# Designing a minibinder for a YopX protein domain

The target is the YopX protein domain-containing protein from Helicobacter cinaedi.

Target sequence: MKASDFDFRVWNKKTKTFTYAKNDSKLTLGFSNKDCGEVELYAYYDGKPMCSSDIEMDLWSGFIDIDGEKTYERDIIDSDFSIYGLVFYEKGRFLVKHDLLDDVESLDKVIKYTTEVELAVVDNIHEKKLQTMS

Starting binder sequence: PLTIVVEMPGFSERRLRFLAELAARNARKKSGSPVSIEPAVVDGTYALEIASDDADVVYEIAAQLAVVRAVNEESEAYRRRRRRRRQ

Backbone model:
Amino acid sequence: MKASDFDFRVWNKKTKTFTYAKNDSKLTLGFSNKDCGEVELYAYYDGKPMCSSDIEMDLWSGFIDIDGEKTYERDIIDSDFSIYGLVFYEKGRFLVKHDLLDDVESLDKVIKYTTEVELAVVDNIHEKKLQTMS
Amino acid sequence: PLTIVVEMPGFSERRLRFLAELAARNARKKSGSPVSIEPAVVDGTYALEIASDDADVVYEIAAQLAVVRAVNEESEAYRRRRRRRRQ
Repeated sequence: MKASDFDFRVWNKKTKTFTYAKNDSKLTLGFSNKDCGEVELYAYYDGKPMCSSDIEMDLWSGFIDIDGEKTYERDIIDSDFSIYGLVFYEKGRFLVKHDLLDDVESLDKVIKYTTEVELAVVDNIHEKKLQTMS
Repeated sequence: PLTIVVEMPGFSERRLRFLAELAARNARKKSGSPVSIEPAVVDGTYALEIASDDADVVYEIAAQLAVVRAVNEESEAYRRRRRRRRQ
């Protein structure tokens, strides 16, 4: 994995704000080795660990949409596959959940087959901008 | 057996094949009854033709597709605004 292929953002559930690693050098990652040999990933701000129950961490999928926006975990995308598809990460890959048919497709396939509706990030499940507008 | 044709204006054949694949998979999860979903053209408009021996499966899929169609029509304004902002 190249370092340039990695990015992330943090949603703070208490303040209702994002912090993007690409825009804020104080946001960093670390991990802690649990006593049982398991590893847990933590977000840090200004060298201090963020409370895991207060935040959600969204990984960058590696894809940049038609508007030049990075497509992250928990983004909602418009594509030929779905109108408001949910991007999520599961078992080592990014997937898209269809908004209405309760089915799933790999993000790679959605990107490959999206040629008519320009693939674009239109919302995310944290902010839910489209729901507050209805 | 029942066959229903659902018109899908604003959809291309490519998008409809994608949608047909997903709708068929979803129906198979919920029912053991075989179902056929294929793109069609009705009076110059793309559509999906749904066929099964189980009429309840056909009606359910048709209802789902009608919702997908309505949501797609609603989203067209957002797509146009996005394109205009880029220009």

All structures and binding outcomes here are computed, not measured.

## Candidate 1

How do the binder substitutions S12D, in a loop, and R82K, in helix 2, compare with the starting sequence?

Prediction: The candidate scores below its parent. With no reliable pose, its contacts are unknown. Originally, S12 hydrogen-bonds to target E116 and R82 forms a salt bridge with target D78. An aspartate near E116 might be repelled.

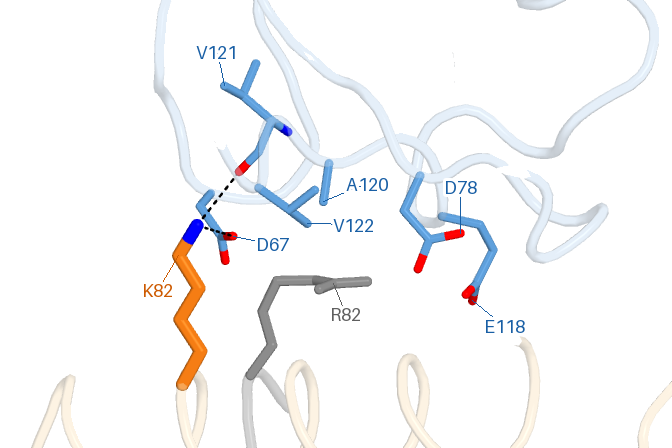
R82K beside target D67, D78 and E118, with the old side chain gray, the new one orange and target residues blue. Dashes in these pictures mark polar contacts in a single prediction; the text goes by what most predictions agree on, which may be fewer bonds.

## Candidate 2

What follows from R15K in helix 1 and V68Y in helix 2?

Prediction: Both are predicted to be tolerated together, with little net change. K15 gains a salt bridge to target D80, and Y68 reaches beyond target L100 to I83 and L101. Losses elsewhere, including binder R14's hydrogen bond to the target Y113 backbone, may offset this. The parent sequence stays.

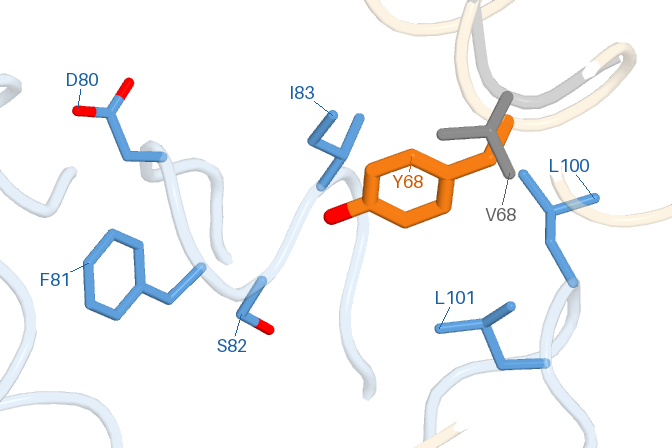
V68Y near target I83, L100 and L101.

## Candidate 3

What is the effect of combining F18Y, E21R and V68A?

Prediction: The predicted effect is negative, and the trio is dropped. In the parent, F18 rests against target Y113 and V68 against target L100, while E21 has no consistent partner. Alanine may offer too little hydrophobic surface, but no dependable pose emerges to check this.

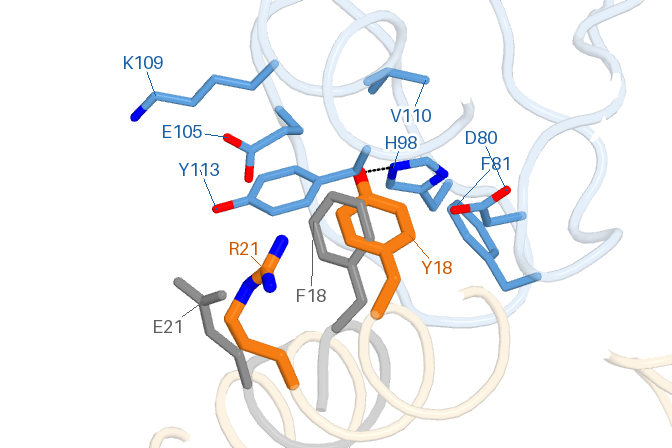
F18Y and E21R near target F81, E105 and Y113.

## Candidate 4

How does the binder fare with L22R, K29R and N72E?

Prediction: It scores about level with the parent sequence, which is retained. R22 gives up leucine's packing against target F81 and D103 but hydrogen-bonds to the F81 and L100 backbones. R29 bonds to the backbone at target L101 and D102. E72 largely loses asparagine's contact with target I83, possibly cancelling these gains.

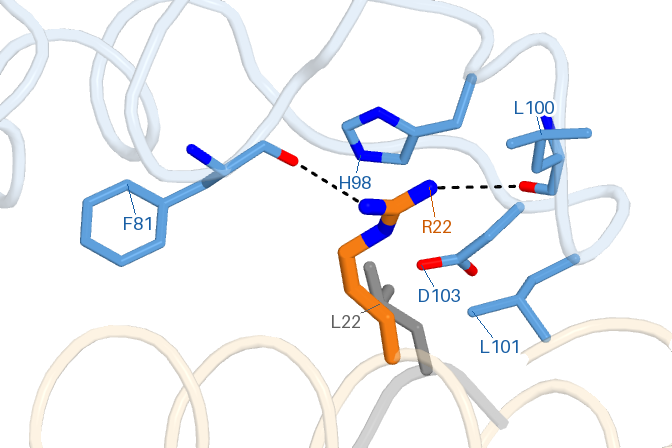
L22R among target F81, H98, L100, L101 and D103.

## Candidate 5

What happens when K29R is paired with S75I?

Prediction: The candidate is far superior by the score and becomes the parent sequence. Serine only grazed target I83 and Y84, whereas I75 lies against target D78, V122 and L130. R29 turns a marginal contact into a hydrogen bond to the target D102 backbone. The pose shifts, bringing binder R15 into a salt bridge with target D78. A new hydrophobic anchor is a plausible cause, although S75I is never tested alone.

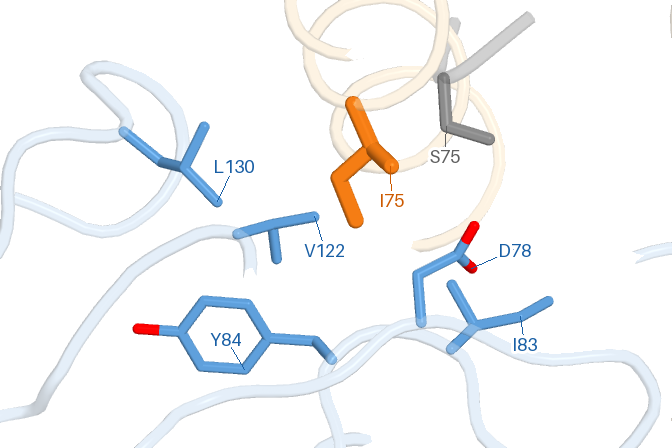
S75I near target D78, V122 and L130.

## Candidate 6

How do R15K, F18N and L22R, all in helix 1, affect the design?

Prediction: Together they are predicted to be advantageous, and all are carried forward. K15 preserves the salt bridge to target D78. N18 still touches target F81 and adds a hydrogen bond to the D80 backbone. Unlike leucine, R22 can pair with target D103 and bond to the F81 backbone. Polar side chains seem to suit this acidic stretch and its accessible backbone.

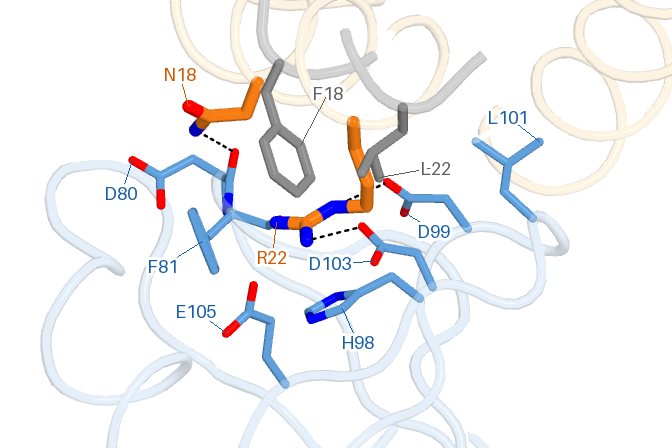
L22R and F18N near target D80, F81, H98 and D103.

## Candidate 7

Where do K15S, E74R and Y78V leave the binder?

Prediction: It scores far below the parent sequence, which stays. S15 loses the salt bridge to target D78, and V78 scarcely reaches target V122, where tyrosine packed. R74 bonds to the target L130 backbone but forfeits glutamate's hydrogen bonds to Q131 and T132. Any of these losses could contribute.

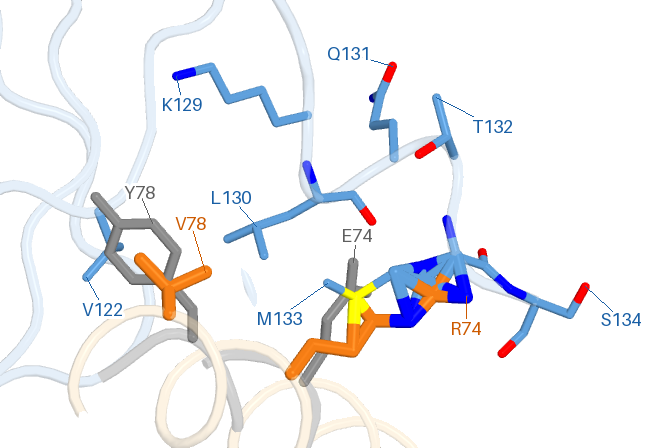
E74R and Y78V near target V122, L130, Q131 and T132.

## Candidate 8

What does the model make of K15Y with V71H?

Prediction: By the model, this candidate is much less likely to bind, and it is set aside without a trustworthy pose. Tyrosine lacks the charge that K15 offers target D78. The larger, polar histidine may fit poorly where V71 meets target Y84, T132 and M133.

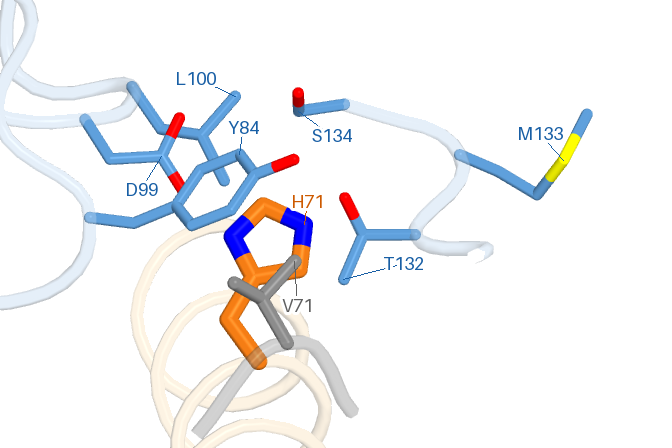
V71H beside target Y84, T132 and M133.

## Candidate 9

How do F11L, in a loop, and L19F, in helix 1, perform?

Prediction: The pair is inferior by the score and is not kept. Position 11 still contacts target I83, and position 19 still contacts target D99. Binder V67 loses target L100 and binder R79 loses a backbone hydrogen bond, but other contacts form, so the cause is unclear.

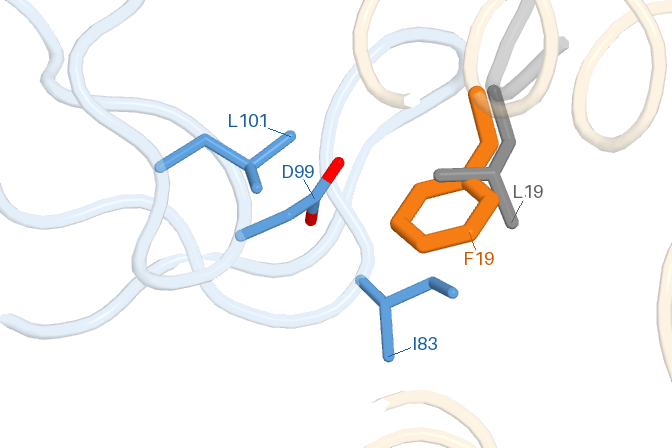
L19F near target I83, D99 and L101.

## Candidate 10

What results from E74T, E76Y and R82Y in helix 2?

Prediction: The predicted effect is strongly negative, so the parent sequence stands. No pose can be assigned with confidence. E76Y removes a negative charge near target D78, but E74T endangers hydrogen bonds to target Q131 and T132, and R82Y cannot maintain the salt bridge to target E69.

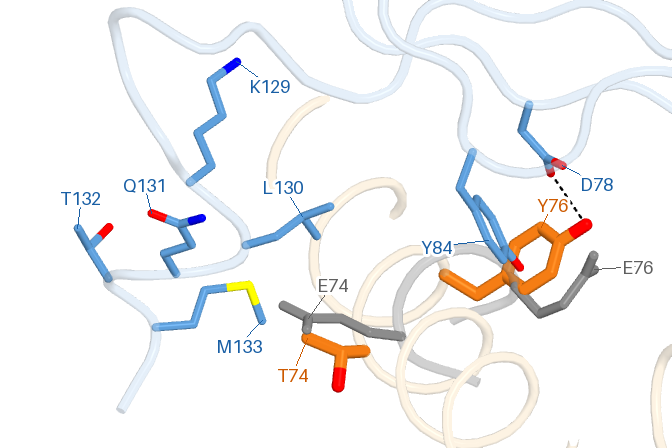
E74T and E76Y near target D78, L130, Q131 and T132.

## Candidate 11

What results from Q64I, V68I and R82K in the same helix?

Prediction: This candidate scores above the parent sequence and replaces it. I64 adds target L100 to glutamine's contact with L101, and I68 extends from target I83 to both leucines. K82, like arginine, touches target D67 and pairs with E69. Fuller coverage of the hydrophobic patch is the likeliest explanation.

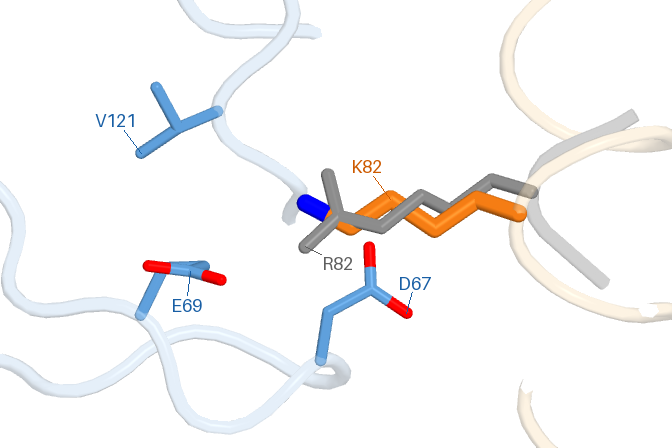
R82K beside target D67, E69 and V121.

## Candidate 12

How does the design respond to I61T and V71I?

Prediction: The pair is predicted to be severely damaging and is discarded, with no credible pose. I61 has no consistent target partner, so threonine might act through the binder's own fold. Alternatively, isoleucine may crowd valine's site against target Y84, T132 and M133.

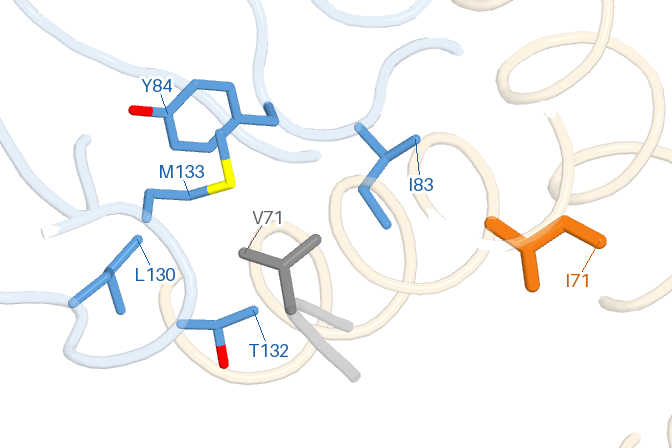
V71I, overlaid on the parent's pose, near target Y84, T132 and M133.

## Candidate 13

What is the outcome of K15R, I61V and I68V?

Prediction: The candidate is far inferior by the score, leaving the parent sequence in place. V68 keeps target I83 but loses L100 and L101. R15 retains the salt bridge to target D78 but trades packing on D80 and I83 for V117, while binder N18 loses its backbone hydrogen bond. Position 61 still has no steady partner. Thinner hydrophobic packing may contribute.

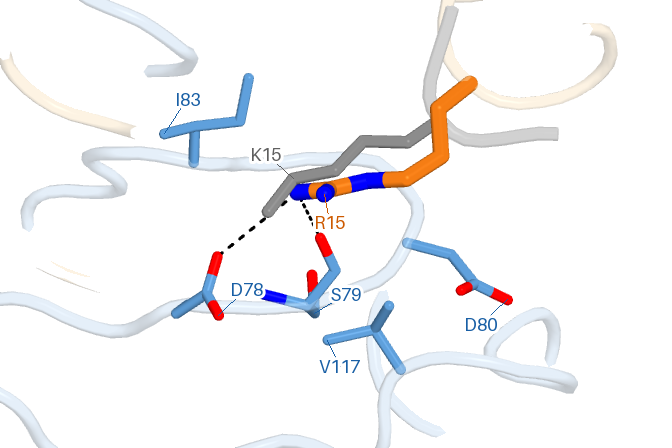
K15R among target D78, S79, D80, I83 and V117.

## Candidate 14

How does the combination R22Y, A23L and V71S compare?

Prediction: It is much less likely to bind, by the model, and is not adopted. Y22 hydrogen-bonds to target H98 and D103 but lacks arginine's salt bridges to D103 and E105. L23 makes fuller contact with target L101, while S71 keeps target Y84 but loses T132 and M133. The pose shifts and binder K15 loses its salt bridge, suggesting that added packing does not replace these anchors.

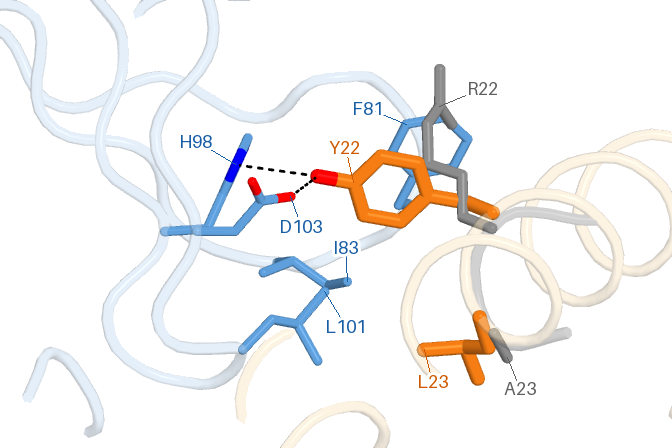
R22Y and A23L near target F81, H98, L101 and D103, with the old binder overlaid on the new pose.

## Candidate 15

What do R29Y and K82Y do?

Prediction: Their predicted effect is negative, and neither is kept. Y29 has no lasting contact, whereas arginine bonded to the backbone of target L101 and D102. Y82 still touches target D67 but replaces the salt bridge to E69 with a hydrogen bond. Positive side chains appear better matched to these acidic surroundings.

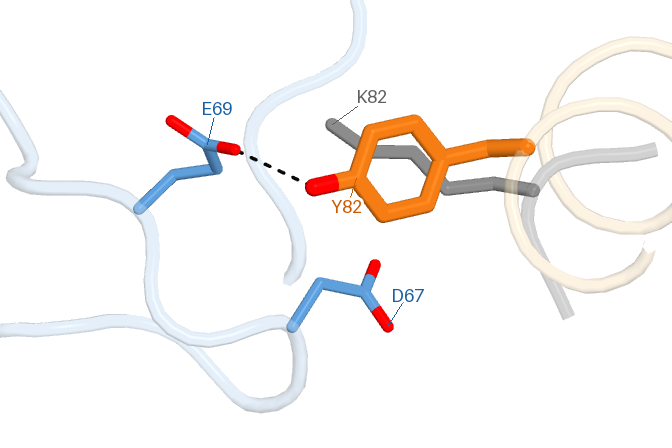
K82Y beside target D67 and E69.

## Candidate 16

How does the binder fare with K15G and I75L?

Prediction: It scores below the parent sequence, which remains. L75 meets the same target residues as isoleucine: D78, V122 and L130. G15 loses the D78 salt bridge, and binder R14, N18 and R22 each lose a polar contact. This points toward glycine, which may also loosen helix 1.

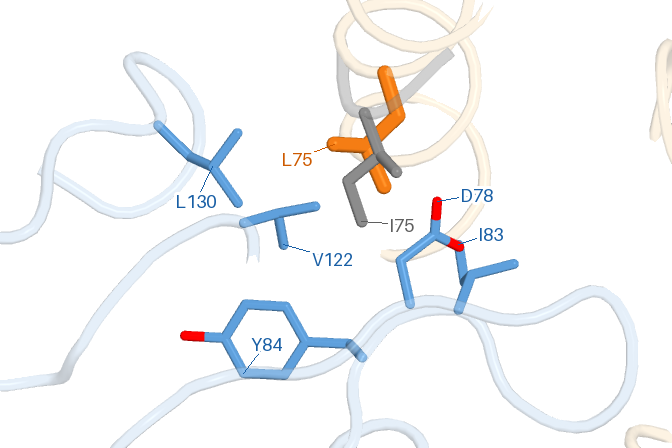
I75L near target D78, V122 and L130.

## The resulting design

Candidate 11 is the best overall and scores far above the start, with a confidently predicted interface. It carries R15K, F18N, L22R, K29R, Q64I, V68I, S75I and R82K.

Final binder sequence: PLTIVVEMPGFSERKLRNLAERAARNARRKSGSPVSIEPAVVDGTYALEIASDDADVVYEIAAILAVIRAVNEEIEAYRRRKRRRRQ

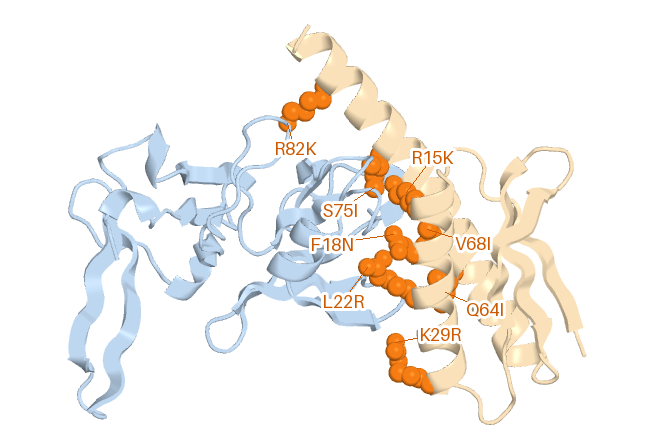
The final complex, with the target pale blue, the binder pale orange and substituted side chains as orange spheres.

## What this target wants from a binder

Every candidate combines substitutions, so preferences at single positions are inferences.

On binder helix 1, the predictions favor positive and hydrogen-bonding side chains. K15 pairs with target D78, R14 with D80, and R22 and R25 with D103 and E105. N18, N26 and R29 bond to the target backbone.

On helix 2, they favor a hydrophobic face. I64, V67 and I68 cover the target patch of I83, L100 and L101, while I75 and Y78 meet target V122. V71 fits against target Y84, T132 and M133, and E74 hydrogen-bonds to target Q131 and T132. Farther along, R79, K82 and R86 supply positive charge for target D78, E69 and D67, respectively.

The predictions argue against uncharged residues at binder positions 15 and 82, tyrosine at 22 or 29, and side chains smaller than isoleucine at 68. Every candidate that replaces V71 or E74 scores far below its parent, and so does each that changes I61, although it has no steady target contact.